# Shaping a nanobody against a bacterial flavin reductase-like protein

How can a binder grip a surface where acidic, basic and nonpolar side chains lie close together across helices, strands and loops? Burying a polar group costs it its water, so the binder must offer suitable partners while fitting the nonpolar shapes alongside. This is the problem posed by our target, a bacterial flavin reductase-like domain-containing protein.

Target sequence: MVSSDKITQKIAEIFGGNGMASVVEEAFARRFPEAVVLATTRSPEGKPNIITLGWWMRTSHKPPMVAISVAHKRFSYELLVRTGEFVLVIPPEEWADAAWLCGTKSGRDVDKFSQTGLKALNADKVSPPLIEGAVAQFECVVRAMVPTGDHTVFAGEVVAAHLGPSKPPLYSLNRSLKLGGVRAADR

Starting nanobody (VHH): EVQLVESGGGLVQPGGSLRLSCAASDYSPDFFIMGWYRQAPGKGREFVAAIADEGITAYADSVKGRFTISRDNSKNTVYLQMNSLRAEDTAVYYCAARGRRRGRSYYWGQGTQVTVSS

Structure prediction before any mutation:
């Protein structure tokens, strides 16, 4: 049994306000499509988790670093604070259903690898797993945490990187977590 | 070699409070994450609370609203304020810390007993 429906909460947030909060959310909705990643974690007890994120960026070339923004209510937030490690995963577009599940269900309640059929592999440098078949993925060690309201930004140094099949990556296409691919634009 | 030394454990009645402290014996290393775990008799060690040097915190669901973690970076010390204590909080409480260096070194204290009687 899942603890909450993130899609229902997101819809309520979008439509619940009047004034500046509503305009801010409508303005953010104009950013789509946005690149989607997965982030894996693993508790010290050995339990892995996966979350789906749109709020990520590359933050440094030397050393190579990325950042992810994670809501405090997510189980992976607790795991990130406790362990300071994650794998950033660039999924192919055909993982849309798996990514939806990982973005809407809590890992406190379900085994996301079993539910999605995604296959965990051992990472080289960090405890969280790699995912077999990813377009690319990055083993990360958290170097800084910055609170940003109801989220925290975790800045991770890339300590290993992996290439997978050259496939179109996954995007979020609207504010209701519609996931899919985009086409190349020649224009 | 860095050692973590816990203090503040003891015997307390249900509904009572205790404040645990954990100090590093050595200025080095710079601890990125400090926290508390606990182990009740016959059970595995479980997460209680953690705090990063920037003040970011995480809590186990079982203690949210009752326990507060804090740290004093100038003293390399982490605290756990435990309020509204219950019998199920009885355990040995362990301080834990992790440095900023690549990766993998967790430091553990020896533990301090907390007993909530009756």
């Amino acid at each position: 049994m899942v603890s909450s429906d993130k899609i229902t909460q997101k819809i309520a947030e979008i439509f619940g306000g009047n004034g500046m909060a509503s305009v801010v959310e409508e303005a953010f909705a104009r950013r789509f499509p946005e690149a989607v990643v997965l982030a894996t974690t693993r508790s010290p007890e050995g339990k892995p988790n996966i979350i789906t994120l749109g709020w990520w960026m590359r933050t440094s070339h030397k050393p190579p670093m990325v950042a992810i923004s994670v809501a405090h209510k997510r189980f992976s937030y607790e795991l990130l604070v406790r362990t300071g490690e994650f794998v950033l995963v660039i999924p192919p577009e055909e993982w849309a259903d798996a990514a939806w599940l990982c973005g809407t269900k809590s890992g406190r309640d379900v085994d996301k690898f079993s539910q999605t059929g995604l296959k965990a592999l051992n990472a080289d440098k960090v405890s969280p797993p790699l995912i077999e078949g990813a377009v690319a993925q990055f083993e990360c060690v958290v170097r800084a945490m910055v609170p940003t309201g109801d989220h925290t930004v975790f800045a991770g140094e890339v300590v290993a990187a992996h290439l997978g099949p050259s496939k179109p990556p996954l995007y979020s296409l609207n504010r209701s977590l519609k996931l899919g691919g985009v086409r190349a634009a020649d224009r | 070699e860095v050692q973590l030394v816990e203090s503040g454990g003891g015997l307390v009645q249900p509904g009572g409070s205790l404040r645990l402290s954990c100090a590093a014996s050595d200025y080095s290393p710079d601890f990125f994450i400090m926290g508390w775990y606990r182990q009740a008799p016959g059970k595995g060690r479980e997460f209680v609370a953690a705090i990063a040097d920037e003040g970011i915190t995480a809590y186990a669901d079982s203690v949210k609203g009752r326990f507060t973690i804090s740290r004093d970076n100038s003293k390399n010390t982490v605290y756990l304020q435990m309020n509204s204590l219950r019998a199920e909080d009885t355990a040995v409480y362990y301080c834990a810390a992790r440095g900023r260096r690549r990766g993998r070194s967790y430091y553990w204290g020896q533990g301090t007993q907390v007993t909530v009687s009756s």

All structures and binding changes here come from a computational model, and none is measured. Numbering runs sequentially along each chain, without an antibody scheme. Every change is to the binder, which begins without a reliably predicted pose.

## Design 1

My guess, following the model, is that Ile56→Thr, Gly103→Met and Arg104→Glu together weaken binding. They add a hydroxyl in CDR2, and add bulk and reverse a charge in CDR3. Neither version settles into a trustworthy pose, so contacts cannot explain the result. We keep the starting sequence.

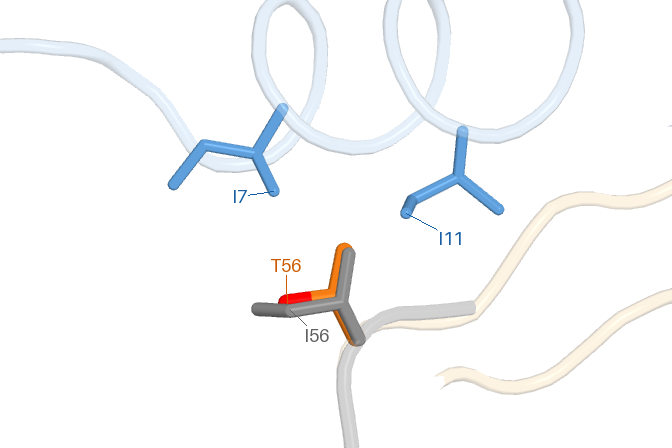
Ile56→Thr near target Ile7 and Ile11, with the old binder laid onto the new pose; close-ups show the old side chain in gray, the new in orange and target residues in blue. Dashes in these pictures mark polar contacts in a single prediction; some don't hold up in repeat predictions, and the text doesn't count them.

## Design 2

For Glu54→Gln in CDR2, the prediction is an improvement. The change removes a negative charge while keeping the shape, and a credible pose appears, with Gln54 grazing target Arg143, Ala144 and Met145. A neutral amide may be easier to bring against this strand, though such light contact explains little. This becomes the best design so far.

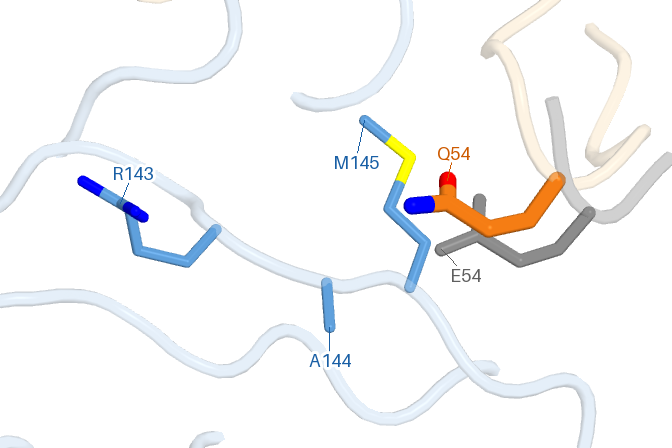
Glu54→Gln beside target Arg143, Ala144 and Met145.

## Design 3

Swap in Phe32→Tyr in CDR1 and predicted binding stays about level with the best design so far. Both rings rest against target Val142 and Met145, and the new hydroxyl hydrogen-bonds to the Val142 backbone. Elsewhere, binder Arg104 meets target Ser127 while binder Ala50 leaves target Arg82. The hydrogen bond may only repay the cost of taking the hydroxyl from water. Phe32 stays.

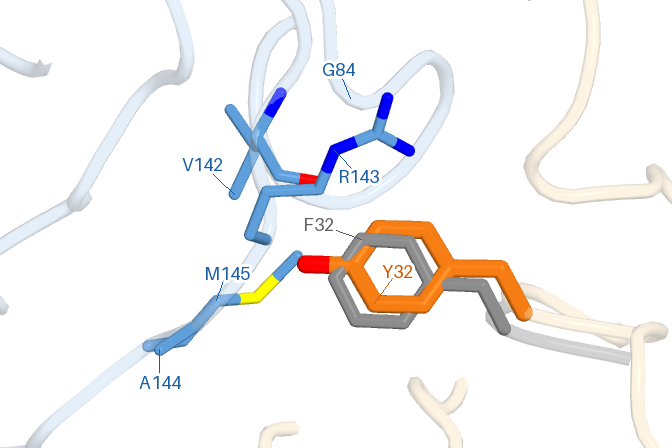
Phe32→Tyr with the target strand from Val142 to Met145.

## Design 4

Next is Gln54→Val in CDR2, with essentially no predicted change. Glutamine brushes target Arg143, Ala144 and Met145, whereas valine brushes only Met145. Since both neutral residues serve, the earlier gain probably owes more to losing glutamate than to gaining an amide. We retain Gln54.

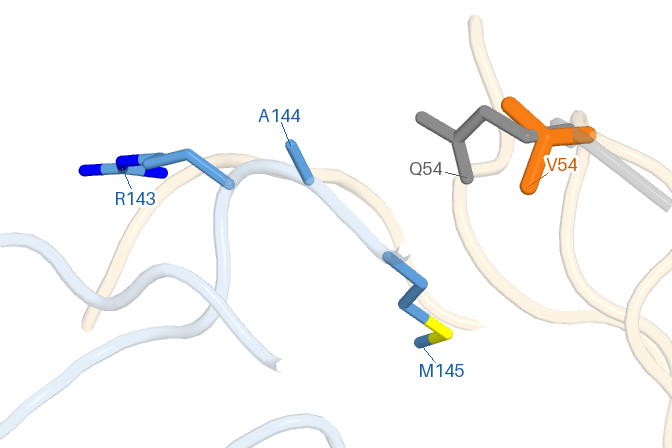
Gln54→Val beside target Arg143, Ala144 and Met145.

## Design 5

I expect Phe32→Asp in CDR1 with Arg102→Lys in CDR3 to weaken binding greatly. The pose becomes unreliable. Aspartate replaces the ring that covered target Val142 and Met145, while lysine keeps the positive charge that sat near target Lys125. Putting a carboxylate on a nonpolar patch is the likelier cause, but the pair cannot be separated, and both are dropped.

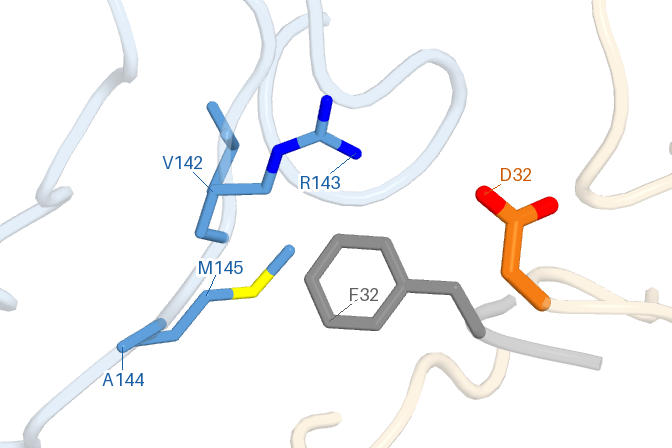
Phe32→Asp with target Val142, Arg143, Ala144 and Met145.

## Design 6

Asp30→Asn in CDR1 with Ile56→Val in CDR2 amounts to a predicted improvement. Position 30 has no lasting target contact in either form. Ile56 lay against target Val81, Met145 and Pro147, and Val56 keeps these while adding Tyr77 and Thr152. The shorter side chain may let the loop sit closer, although removing the charge at 30 could also contribute. Both are carried forward.

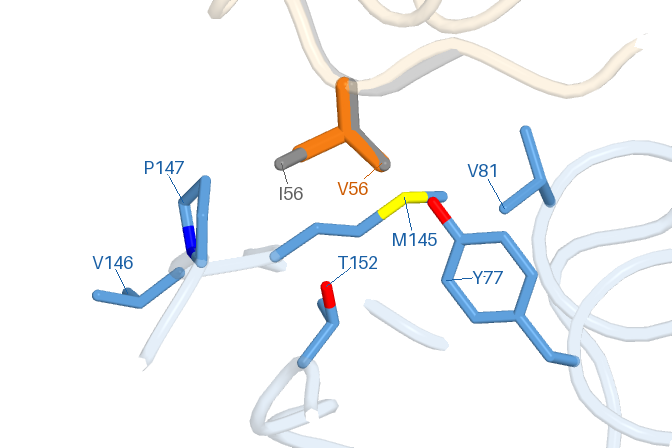
Ile56→Val among target Tyr77, Val81, Met145, Pro147 and Thr152.

## Design 7

Introduce Ala58→Pro in CDR2 and the model gives a much weaker binder. Alanine fitted against Glu78 and Val81 on the target helix; with proline, no dependable pose remains. Proline restricts the backbone and removes its NH, which could distort this part of the binder. Ala58 stays.

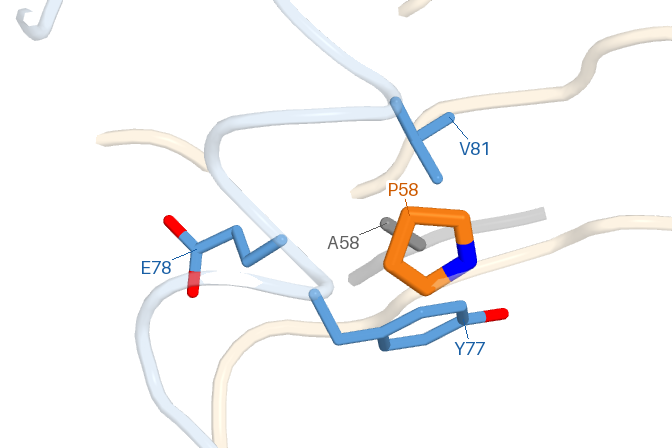
Ala58→Pro facing target Tyr77, Glu78 and Val81.

## Design 8

Arg102→Ala in CDR3 registers as a predicted gain over the best design so far. Arginine touched target Val159 but held its positive charge near target Lys125. Alanine instead nestles against Lys125, and binder Gly103 forms a backbone-to-backbone hydrogen bond with that lysine. Relief of repulsion plausibly lets the loop approach. Although binder Val56 loses target Tyr77 and Thr152, we adopt Ala102.

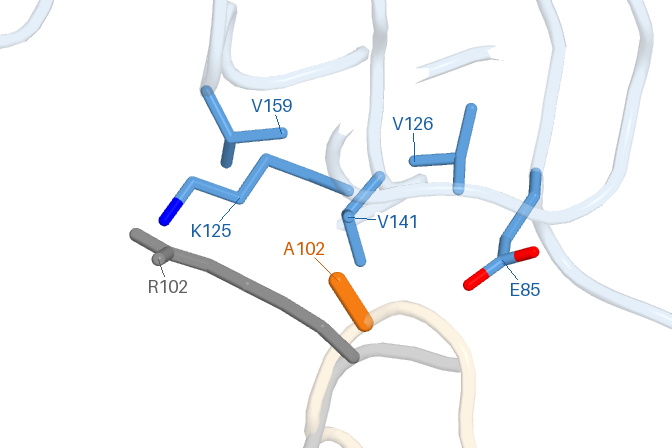
Arg102→Ala near target Glu85, Lys125 and Val159.

## Design 9

My reading of the prediction is that Ile33→Tyr in CDR1 weakens binding sharply. Isoleucine spans target Val81, Arg82 and Thr83, but tyrosine keeps only Arg82. New contacts from binder Phe32 to target Gly84 and binder Gln54 to target Ala144 do not compensate. The long, flat ring seems a poor fit at this helix end, so Ile33 remains.

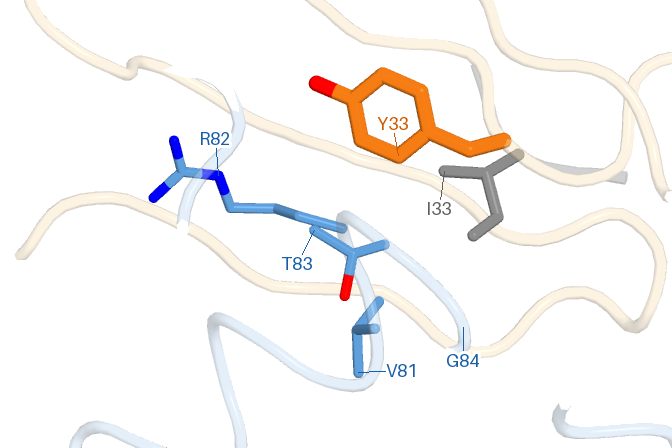
Ile33→Tyr with target Val81, Arg82, Thr83 and Gly84.

## Design 10

The computed verdict on Tyr59→Phe in CDR2 with Gly103→Phe and Tyr106→Met in CDR3 is a large setback. Position 59 still skims target Glu78, and 106 still meets target Pro44. Phe103 lies against target Lys125, Val141 and Val159, but glycine's backbone hydrogen bonds to Glu85 and Lys125 disappear.

Binder Arg100 gains a hydrogen bond to the target Arg143 backbone, while binder Ala58, Arg98 and Ala102 lose their packing on target Glu78, Glu85 and Lys125, respectively. Bulk at 103 may displace the loop, though no change is isolated. None is kept.

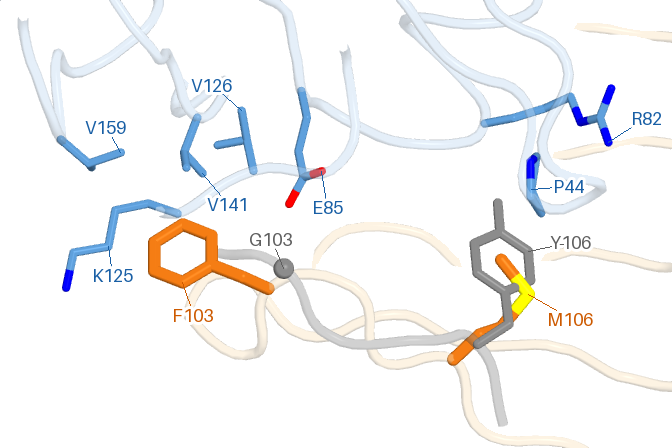
Gly103→Phe and Tyr106→Met with target Pro44, Glu85, Lys125, Val141 and Val159.

## Design 11

With Arg101→Thr and Arg104→Gly in CDR3, we get a stronger binder in the model. Position 101 only grazes target Glu85 before and after, and 104 has no persistent contact either way. Binder Val56 regains target Tyr77. Local contacts do not explain the gain, though less positive charge on a loop near target Lys125 might help. Both changes go forward.

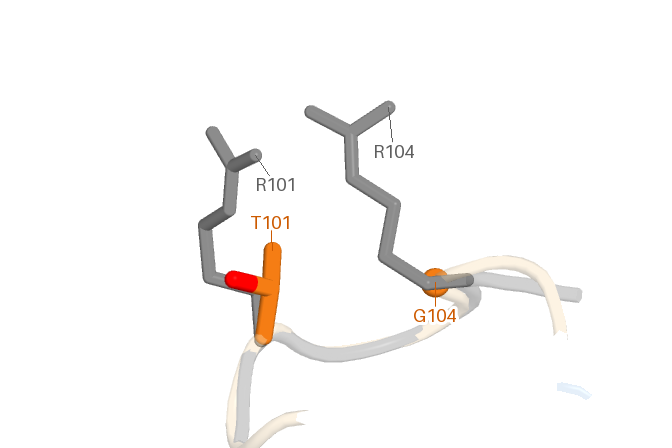
Arg104→Gly and Arg101→Thr, with no target residue close enough to draw.

## Design 12

Tyr59→Asp in CDR2 comes out about equal to the best design so far in predicted binding. Either side chain makes only glancing contact with target Glu78, and binder Val56 loses target Tyr77. Tolerance of so different a residue suggests that 59 is peripheral. We keep tyrosine.

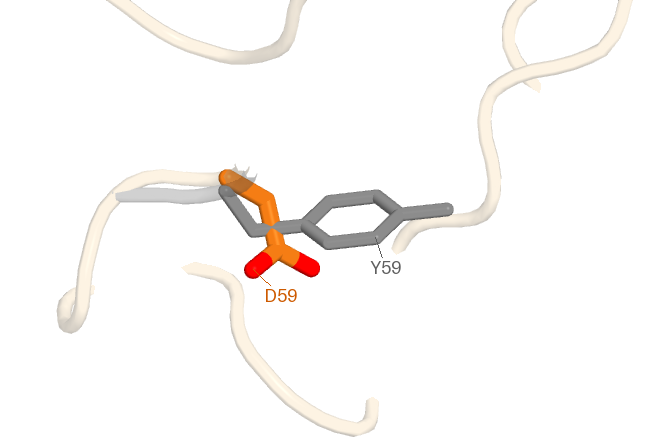
Tyr59→Asp, with no target residue close enough to draw.

## Design 13

My expectation is that Arg98→Leu with Arg100→Ile in CDR3 weakens binding severely. Arg98 lay against target Glu85 in a salt bridge, and the Arg100 backbone hydrogen-bonded to target Arg143. The variant has no convincing pose. Leucine cannot pair with a carboxylate, and branched isoleucine may disturb the loop, so either could be responsible. Both arginines stay.

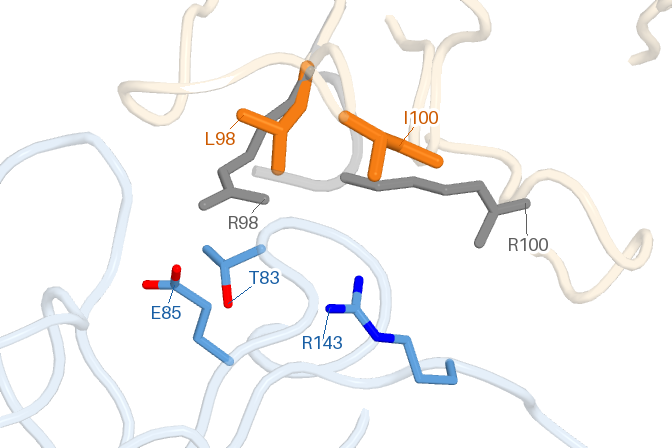
Arg100→Ile and Arg98→Leu near target Thr83, Glu85 and Arg143, with the variant laid onto the earlier design's pose.

## Design 14

Taken together, Ala52→Ser and Asp53→Asn in CDR2 and Arg98→Lys in CDR3 are a predicted improvement. Position 52 stays against target Met145, and 53 still lacks a stable contact. Lys98 preserves the salt bridge to target Glu85, trading packing there for packing on Thr83 and a hydrogen bond to its backbone. Binder Phe32 also reaches target Arg143, and binder Gln54 reaches target Ala144. Lysine's slimmer tip may fit better, but credit belongs to the set, which we carry forward.

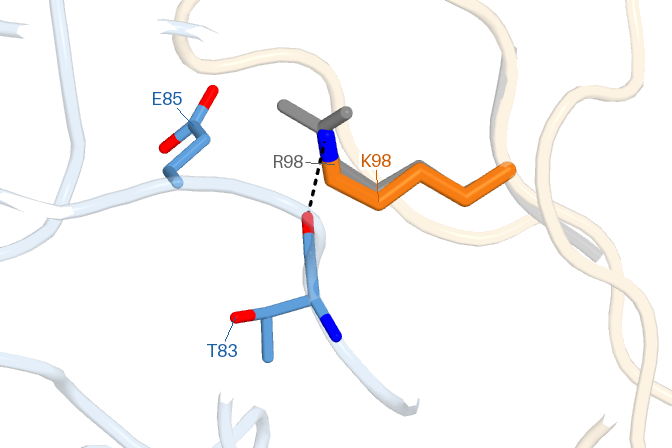
Arg98→Lys with target Thr83 and Glu85.

## Design 15

Make the change Ala102→Arg in CDR3 and the binder ends up weaker in the prediction. Alanine's close fit against target Lys125 gives way to neighbouring positive charges, despite renewed contact with target Val159. This mirrors Design 8 in a different background and supports the repulsion argument. Ala102 stays.

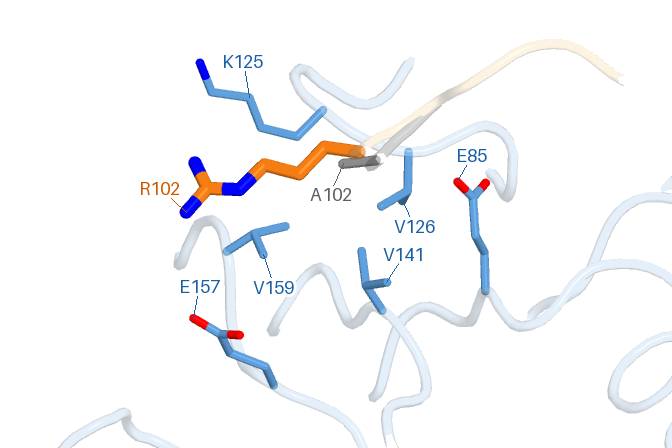
Ala102→Arg near target Glu85, Lys125, Glu157 and Val159.

## Design 16

Lys98→Ile with Tyr106→His in CDR3 is computed to fall behind the best design so far. Ile98 still touches target Thr83 but loses the hydrogen bond to its backbone and the salt bridge to target Glu85. His106 keeps target Pro44 but lacks tyrosine's hydrogen bond to the target Arg82 backbone. Binder Ile33 gains target Met145, while binder Ala58 loses target Glu78. The missing polar links probably matter, though we cannot apportion the loss. Neither change is kept.

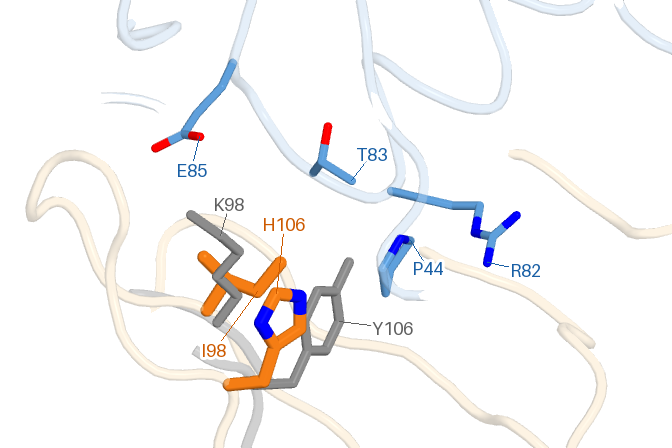
Tyr106→His and Lys98→Ile with target Pro44, Arg82, Thr83 and Glu85.

## What this target wants

The best overall is Design 14, which has a confidently modelled interface and is predicted to bind far better than the start.

Final sequence: EVQLVESGGGLVQPGGSLRLSCAASDYSPNFFIMGWYRQAPGKGREFVAAISNQGVTAYADSVKGRFTISRDNSKNTVYLQMNSLRAEDTAVYYCAAKGRTAGGSYYWGQGTQVTVSS

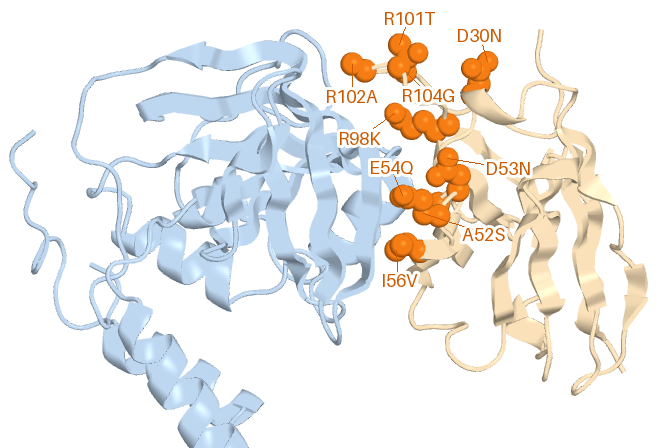
The whole final complex, with the target pale blue, the binder pale orange and side chains that differ from the start as orange spheres.

The predictions favor a fitted nonpolar centre. Binder position 32 takes an aromatic ring over target Val142 and Met145, and 33 takes isoleucine against target Arg82 and Thr83. Compact Val56 meets target Tyr77, Met145 and Pro147, while Ala58 meets target Glu78 and Val81. Position 54 does best when neutral. From the binder framework, Tyr37 and Phe47 lie against target Arg82, though neither was varied.

Around this centre, the predictions favor precise polar pairing. Binder 98 wants a positive side chain for target Glu85, with lysine also reaching the Thr83 backbone, and Tyr106 links target Pro44 and Arg82. Small, uncharged Ala102 and Gly103 suit the approach to target Lys125, where the glycine backbone supplies hydrogen bonds.

Avoid glutamate at binder position 54, tyrosine at 33, proline at 58 and arginine at 102. Aspartate at 32, a nonpolar residue at 98 and bulk at 103 also look unfavorable in the model, although each is seen only alongside other changes.